Reshaping a nanobody against an archaeal PIN domain

The target is an archaeal ribonuclease PIN domain-containing protein, and the binder is a nanobody of 120 residues. Every structure here is a model, and every binding outcome is a prediction drawn from such models, not a measurement.

Target sequence: MTVYVVDTSAILANFVGEEMVAPVRVYDELLKYKDEIPDYLYTFYEERLRFFEPSEESLGKVIEAAKRTGDYHRLSETDLHLIALAMDFNGVVVTNDLSVQNVCKVLNVRYMSYLSKEISKVFEWEIVCKSCGKVLDKKYDVCPYCGGEVGYRIKRSRKI

Starting nanobody: QVQLQESGGGLVQAGGSLRLSCAASGSIPSISIMGWYRQAPGKQRELLASIFPSGSANYADSVKDRFTISRDNAKNTVYLQINSLKPEDTAVYYCNSGVLSLSRGTIDYWGQGTQVTVSS

The predicted pose of the binder on its target:
């Protein structure tokens, strides 16, 4: 099971992964941009996105590495926390920022780029009942078959 | 969905040691960071240690020389070794997995607690 470490930019670009974590700072940032997240993705993130502070040990290693590469002055506190959480969770940093990627390389932290919104159609969504599993033609208030909660699911998911 | 079960508490003389265990069950993402807290009568619950899946750990300054947190990911179990116990360590010890979720805010899962009593 792969843990993806995401920031606000990856989330606003509609990144999806099996398990997702983010720095606590990203929670506050996402509250500002809540209306920019489609309902189907918001439901997915409610189930799969969790927020944490990184360990002091990992953050220290990230700061030291960023100073060695010369990237420290270009990286926000959120960027440093992103990499540190990837160390704490043995996860994959999801970023298009080259400075973040460069520090990841030095630390042997896995990373990947994410797709832009223009190509987010690689993931197809379906509406399902979370209780009975039936695929539905619209977002009902409750499942018309069993009365269960209705939500969104990726019809097909691919690792990037 | 997440269930936490502590064990290993009991009565011990000052200077002694105990090993507390916390078995976790349920959805893996919600229990991936584990912590130990304690609460003495009339006091607020205090964080002692936390541990990440990698084994990275944080400790409260008050216990970092005497307590060691560890985890066995294969068993979904977290341990707290508590050494050189003092009467002041008498408390109920709780296992915790706390997460911040997008829609529900801070969600804390707590075990029932295990009593540690240190006699002088």
């Amino acid at each position: 099971m792969t843990v993806y470490v995401v920031d606000t930019s990856a989330i606003l670009a509609n990144f999806v992964g099996e398990e997702m974590v983010a720095p606590v700072r990203v929670y506050d940032e996402l509250l500002k941009y809540k209306d920019e997240i489609p309902d189907y993705l918001y439901t997915f993130y409610e189930e799969r996105l969790r927020f944490f502070e990184p360990s002091e040990e990992s953050l220290g290693k990230v700061i030291e590495a960023a100073k060695r590469t010369g990237d420290y002055h270009r990286l926000s506190e959120t960027d440093l926390h992103l990499i540190a959480l990837a160390m704490d969770f043995n996860g994959v940093v999801v970023t298009n920022d080259l400075s973040v990627q460069n520090v990841c390389k030095v630390l042997n932290v896995r990373y990947m780029s994410y797709l832009s919104k223009e190509i987010s159609k690689v993931f197809e969504w379906e509406i399902v009942c979370k209780s009975c599993g039936k695929v539905l033609d619209k977002k009902y208030d409750v499942c018309p078959y069993c009365g269960g909660e209705v939500g969104y699911r990726i019809k097909r998911s691919r690792k990037i | 969905q997440v269930q936490l079960q502590e064990s290993g508490g009991g009565l011990v003389q000052a200077g002694g040691s105990l090993r507390l265990s916390c078995a976790a069950s349920g959805s893996i993402p919600s229990i991936s960071i584990m912590g130990w807290y304690r609460q003495a009568p009339g006091k607020q619950r205090e964080l002692l240690a936390s541990i990440f899946p990698s084994g990275s750990a944080n400790y409260a300054d008050s216990v970092k020389d005497r307590f060691t947190i560890s985890r066995d990911n294969a068993k979904n179990t977290v341990y707290l070794q508590i050494n050189s116990l003092k009467p002041e360590d008498t408390a109920v010890y709780y296992c915790n997995s706390g997460v911040l979720s997008l829609s529900r805010g801070t969600i804390d899962y707590w075990g029932q607690g295990t009593q540690v009593t240190v006699s002088s």

Residues are numbered sequentially along each chain, not by an antibody scheme. The nanobody's CDR2 loop sits against the target's Pro54, Ser55, Asp88 and Phe89, while Ile33 of CDR1 rests on the target's Phe52. CDR3 runs along a target strand, where the binder's Leu100 forms a backbone hydrogen bond with the target's Phe51, and reaches on to a helix carrying Tyr42, Tyr45 and Glu46. Each mutant is built on the running best and compared with it, beginning with this design.

The first mutant is F52Y in CDR2, and predicted binding is improved. The binder's Phe52 packs against the target's Pro54, Ser55, Asp88 and Phe89. Tyrosine keeps that packing and adds hydrogen bonds to the target backbone at Glu53, Pro54 and Ser55. The likely explanation is that the ring already fits, and the added hydroxyl finds polar partners within reach. This mutant becomes the running best.

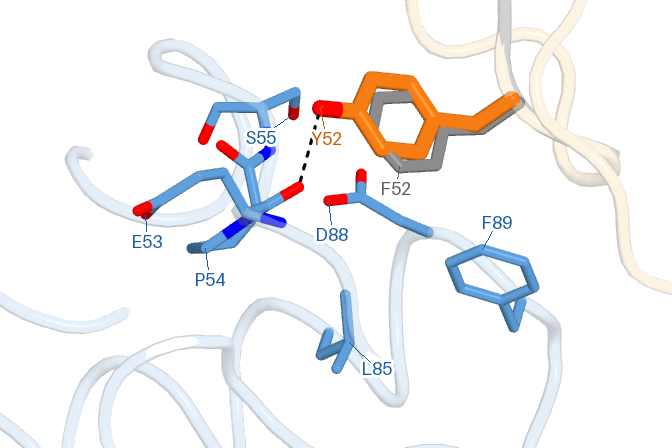
F52Y beside the target's Glu53, Pro54, Ser55, Asp88 and Phe89, with the old side chain gray, the new one orange and target residues blue. In every panel, a dashed line is a polar contact in that particular model; the text counts only contacts that most of the models share.

I31L in CDR1 leaves predicted binding essentially unchanged. Isoleucine lies against the target's Val3, Val21, Arg50 and Phe89. Leucine holds on to Val3 and Phe89 but trades the others for Glu19. This patch seems to accept either hydrophobic shape, and the running best keeps isoleucine.

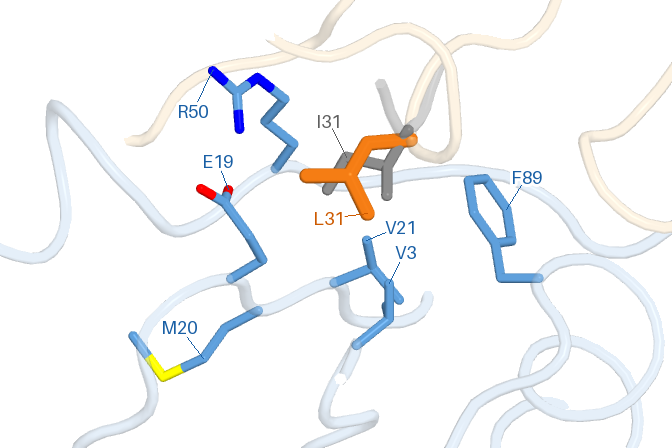
I31L with the target's Val3, Glu19, Val21, Arg50 and Phe89.

Next door, S32N is predicted to be tolerated, with no clear gain. Serine has no lasting contact with the target, and asparagine only grazes the target's Phe89. A swap of small polar residues at the edge of the interface has little to act on, and it is set aside.

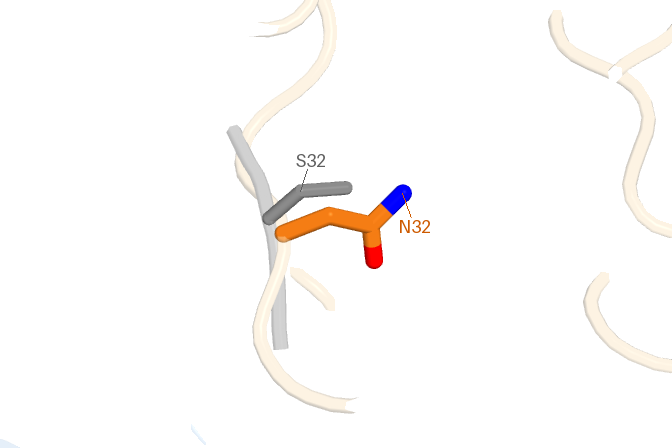
S32N, with no target residue near enough to be drawn.

S56R+N58P in CDR2 is predicted to destabilize the complex severely. The binder's Ser56 hydrogen bonds to the target's Asp88. Arginine instead forms salt bridges with Asp88 and Glu57 and a hydrogen bond to Ser58, though it also approaches the positive Lys61. Proline packs on the target's Ser55, as asparagine does.

The damage may lie in the rest of the loop. The binder's Tyr52 loses its hold on the target's Pro54, and the binder's Ser54 loses its backbone-to-backbone hydrogen bond with Asp88. Either the bulky arginine or the rigid proline could be unsettling CDR2, and neither is kept.

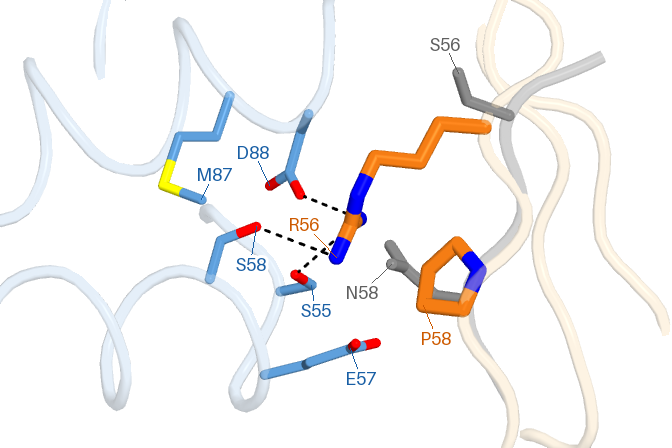
S56R+N58P near the target's Ser55, Glu57, Ser58 and Asp88, with the old binder laid onto the new pose.

With Y52W+N58R+L100F+L102V, predicted binding is reduced. Tryptophan covers the same target residues as tyrosine, but of the backbone hydrogen bonds it retains only the one to Glu53. Arg58 gives up packing on the target's Ser55 for a salt bridge with Glu56. In CDR3, Phe100 reproduces leucine's contacts, while Val102 adds packing on the target's Tyr45 and Leu49 and a backbone hydrogen bond to Tyr27. Weaker hydrogen bonding at position 52 is a plausible cause, but the four mutations cannot be separated. The running best stands.

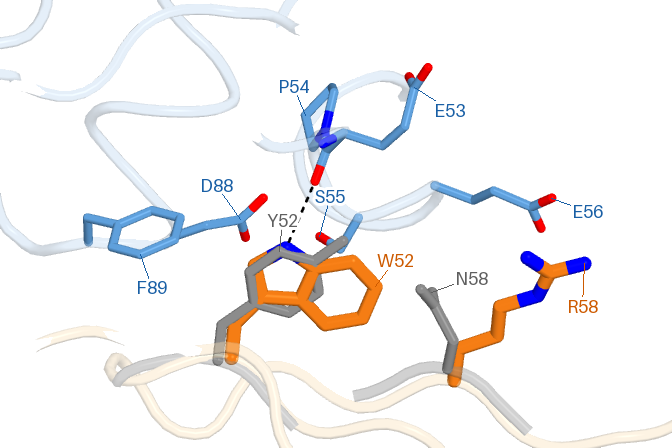
Y52W and N58R among the target's Glu53, Pro54, Ser55, Glu56, Asp88 and Phe89.

Y52F+L100T+L102I+R104K is also expected to reduce affinity. Returning to phenylalanine removes the hydroxyl and its bonds to the target backbone. The smaller Thr100 keeps the backbone bond to the target's Phe51 but no longer reaches Val24. Ile102 adds contact with the target's Tyr45 and Glu46, and Lys104 only brushes Glu46, as arginine does. The reversal at position 52 undoes a known predicted gain and could be enough to explain the result, though the CDR3 changes may contribute. The mutant is dropped.

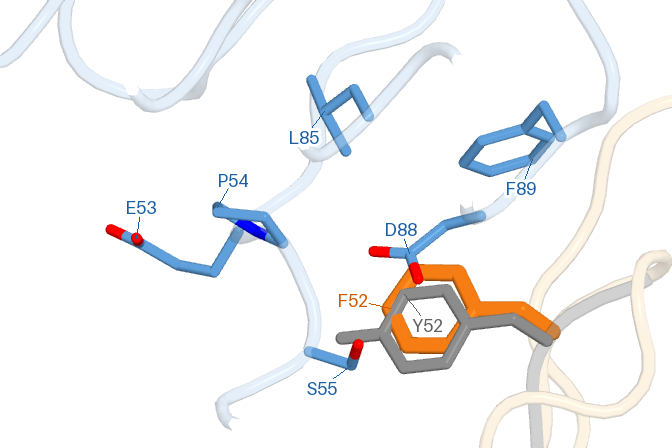
Y52F with the target's Glu53, Pro54, Ser55, Asp88 and Phe89.

S101R in CDR3 makes no real difference to predicted binding. Serine sits lightly against the target's Tyr27, Leu49 and Phe51. Arginine forms a salt bridge with Glu46, hydrogen bonds to its backbone and packs against both Glu46 and Arg50. That puts it close to the positive charge of the target's Arg50, so attraction and repulsion may roughly cancel. The running best still carries only F52Y.

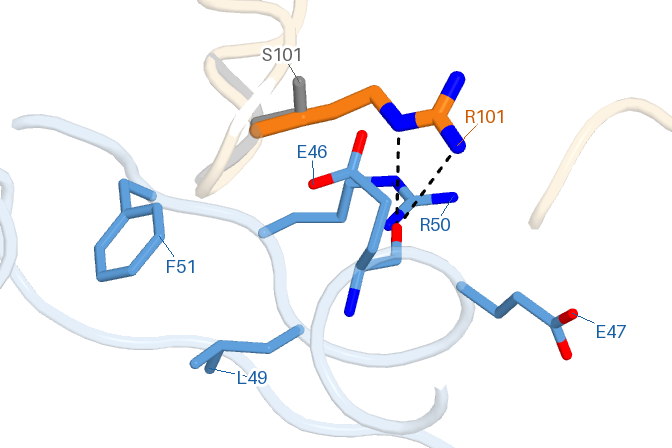
S101R beside the target's Glu46, Glu47, Leu49, Arg50 and Phe51.

S32N+P53A+L100I+T106R is predicted to be highly damaging, and the nanobody shifts on the target. Ala53 loses proline's packing on the target's Phe89. Ile100 still touches the target's Val24, Tyr27 and Phe51, but the backbone hydrogen bond to Phe51 is gone. Asn32 and Arg106 make only glancing contacts. In the shifted pose, the binder's Ile33 leaves the target's Phe52 and Phe89, and Tyr52 loses its bond to Glu53.

Since S32N is harmless alone, suspicion falls on the others. Proline may hold CDR2 in shape, and isoleucine, which branches next to the backbone, may sit awkwardly at position 100. Branching cannot be the whole story, because threonine keeps the backbone bond there. Nothing is carried forward.

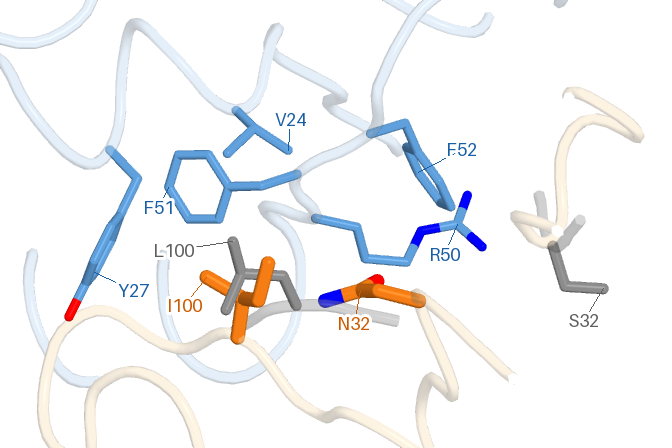
L100I and S32N with the target's Val24, Tyr27, Arg50, Phe51 and Phe52.

I33V+S101R is expected to enhance affinity. Valine packs against the target's Phe52 and Phe89, just as isoleucine does. Arg101 replaces serine's faint contacts by lying along the target's Arg50, despite their like charges, and this time forms no salt bridge with Glu46. Because S101R alone is neutral, the gain appears to need I33V, by itself or in partnership. The smaller valine might fit more comfortably against the aromatic rings, but the contacts do not show why it helps. Both mutations join the running best.

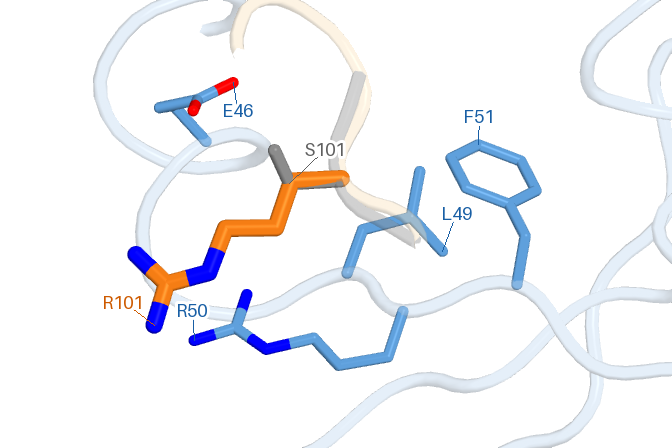
S101R next to the target's Glu46, Leu49, Arg50 and Phe51.

For Y52S+S56N, predicted binding is sharply reduced, and the model no longer places the nanobody reliably. The new contacts therefore cannot be read. The old ones are clear: Ser56 bonds to the target's Asp88, and Tyr52 supplies both ring packing and hydrogen bonds to the target backbone. Serine at 52 has a hydroxyl too, but is probably far too short to do either job. The mutant is discarded.

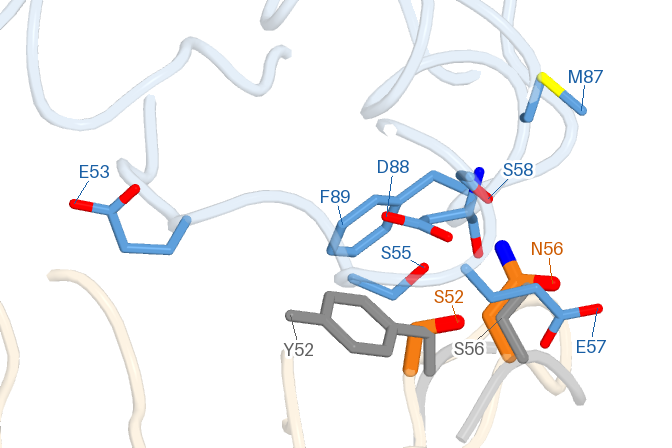
Y52S+S56N laid onto the earlier design's pose, near the target's Glu53, Ser55, Ser58, Asp88 and Phe89.

G98A in CDR3 is predicted to be neutral. Glycine and alanine both make only slight contact with the target's Phe52. There seems to be room for a methyl group but nothing to gain from it, so glycine stays.

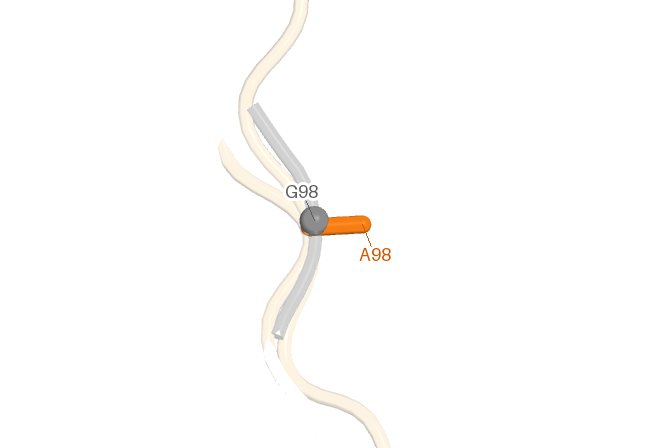
G98A, with no target residue close enough to show.

P29F+I31L+S32N+T106R is predicted to stabilize the complex. Leu31 moves from isoleucine's contacts with the target's Val3, Val21 and Phe89 to Met1 and Glu19, while staying on Arg50. Asn32 skims the target's Arg50, Phe52 and Phe89. Positions 29 and 106 make no steady contact before or after. Elsewhere, the binder's Arg101 gains a hydrogen bond to the backbone of the target's Glu47, and Ser103 loses one to Glu46.

These contacts offer no clear explanation. I31L and S32N are each neutral on an earlier background, so the benefit may come from the other two mutations or from the combination, perhaps through loop shape. All four enter the running best.

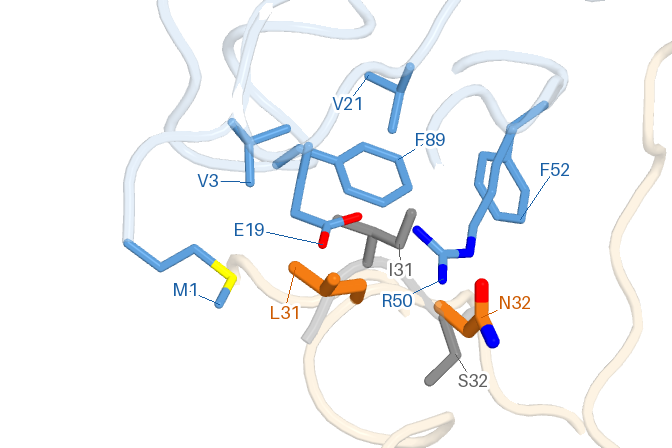
I31L and S32N among the target's Met1, Val3, Glu19, Arg50, Phe52 and Phe89.

S56N on its own leaves predicted binding about where it is. Asparagine preserves serine's hydrogen bond to the target's Asp88 and adds one to Ser58, while the binder's Ser54 loses a bond to the backbone of Met87. That looks like an even trade, and serine is retained. Although the background has changed, the result also suggests that Y52S is the main problem in Y52S+S56N.

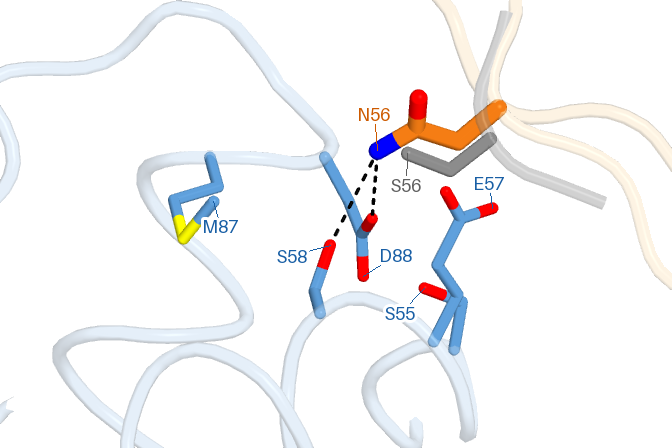
S56N with the target's Ser55, Glu57, Ser58, Met87 and Asp88.

R101K is predicted to be tolerated without being advantageous. Lysine makes the same hydrogen bonds as arginine to the backbone of the target's Glu46 and Glu47. It packs on Glu46 instead of Arg50 and avoids the close approach of like charges. Either long, basic side chain appears to serve, and arginine remains.

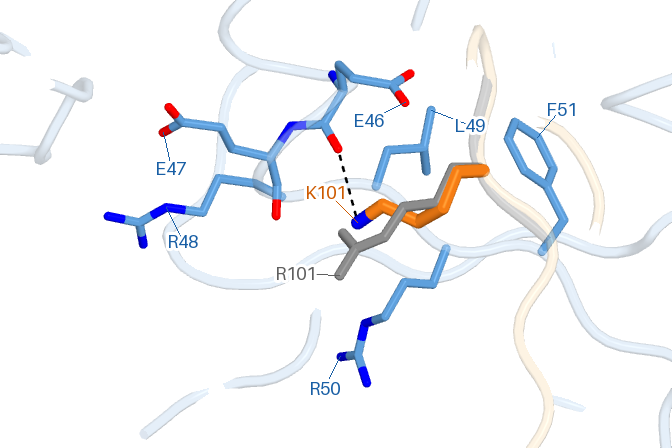
R101K beside the target's Glu46, Glu47, Arg50 and Phe51.

V33D is predicted to destabilize the complex. Valine contacts the target's Phe52 and Phe89, whereas aspartate touches only Phe52. The binder's Tyr52 also loses its hydrogen bonds to the target backbone at Pro54 and Ser55. A charged group is probably costly to bury against these aromatic rings, and the disturbance seems to spread to CDR2. Valine stays.

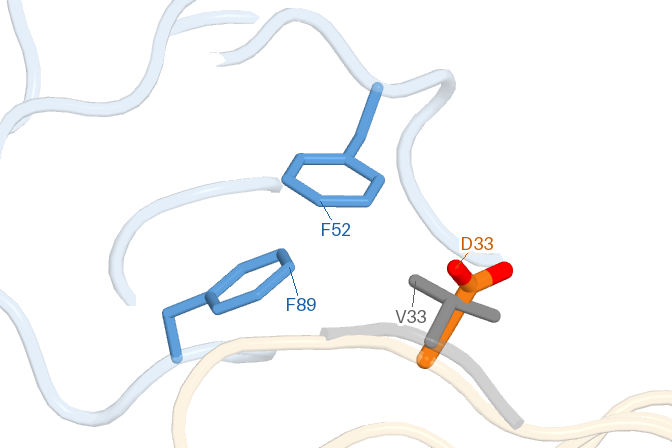
V33D with the target's Phe52 and Phe89.

The best design overall is the one reached with P29F+I31L+S32N+T106R, which also carries F52Y, I33V and S101R. Its interface is modeled with confidence, and its predicted binding is greatly improved over the start.

Final nanobody: QVQLQESGGGLVQAGGSLRLSCAASGSIFSLNVMGWYRQAPGKQRELLASIYPSGSANYADSVKDRFTISRDNAKNTVYLQINSLKPEDTAVYYCNSGVLRLSRGRIDYWGQGTQVTVSS

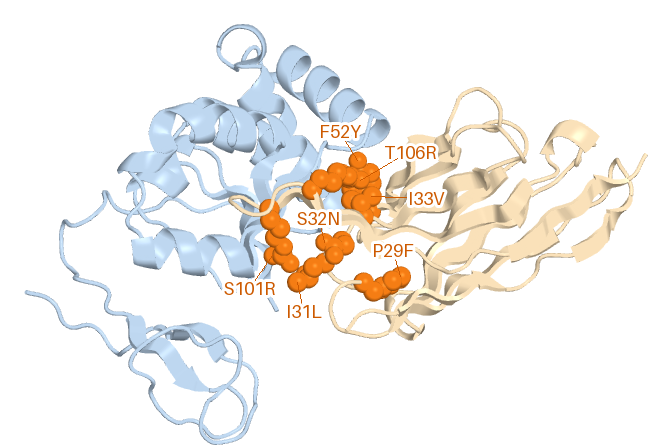
The whole final complex, with the target pale blue, the binder pale orange and the side chains that differ from the start as orange spheres.

Against this target, the predictions most clearly favor tyrosine at binder position 52, where the ring packs against the target's Pro54, Ser55, Asp88 and Phe89 and the hydroxyl reaches the backbone from Glu53 to Ser55. Around it they favor a small hydrophobic residue at 33 against the target's Phe52 and Phe89, proline at 53, and compact polar residues at 54 and 56 that can hydrogen bond to Asp88.

In CDR3, the favored designs keep Val99 on the target's Arg50 and Phe52, Leu100 paired with the backbone of Phe51, and Leu102 against Tyr42 and Phe51. Arginine or lysine suits position 101, and the binder's Ser103 and Arg104 add polar contacts to the target's Glu46. Positions 31, 32 and 98 accept the conservative swaps tried.

The predictions argue against a negative charge at 33 and against giving up the tyrosine. They also disfavor combinations that loosen CDR2's hydrogen bonds or break the backbone pairing with the target's Phe51. Added salt bridges are no shortcut: in these models they do not by themselves improve predicted binding, or rescue a mutant that has lost those anchors.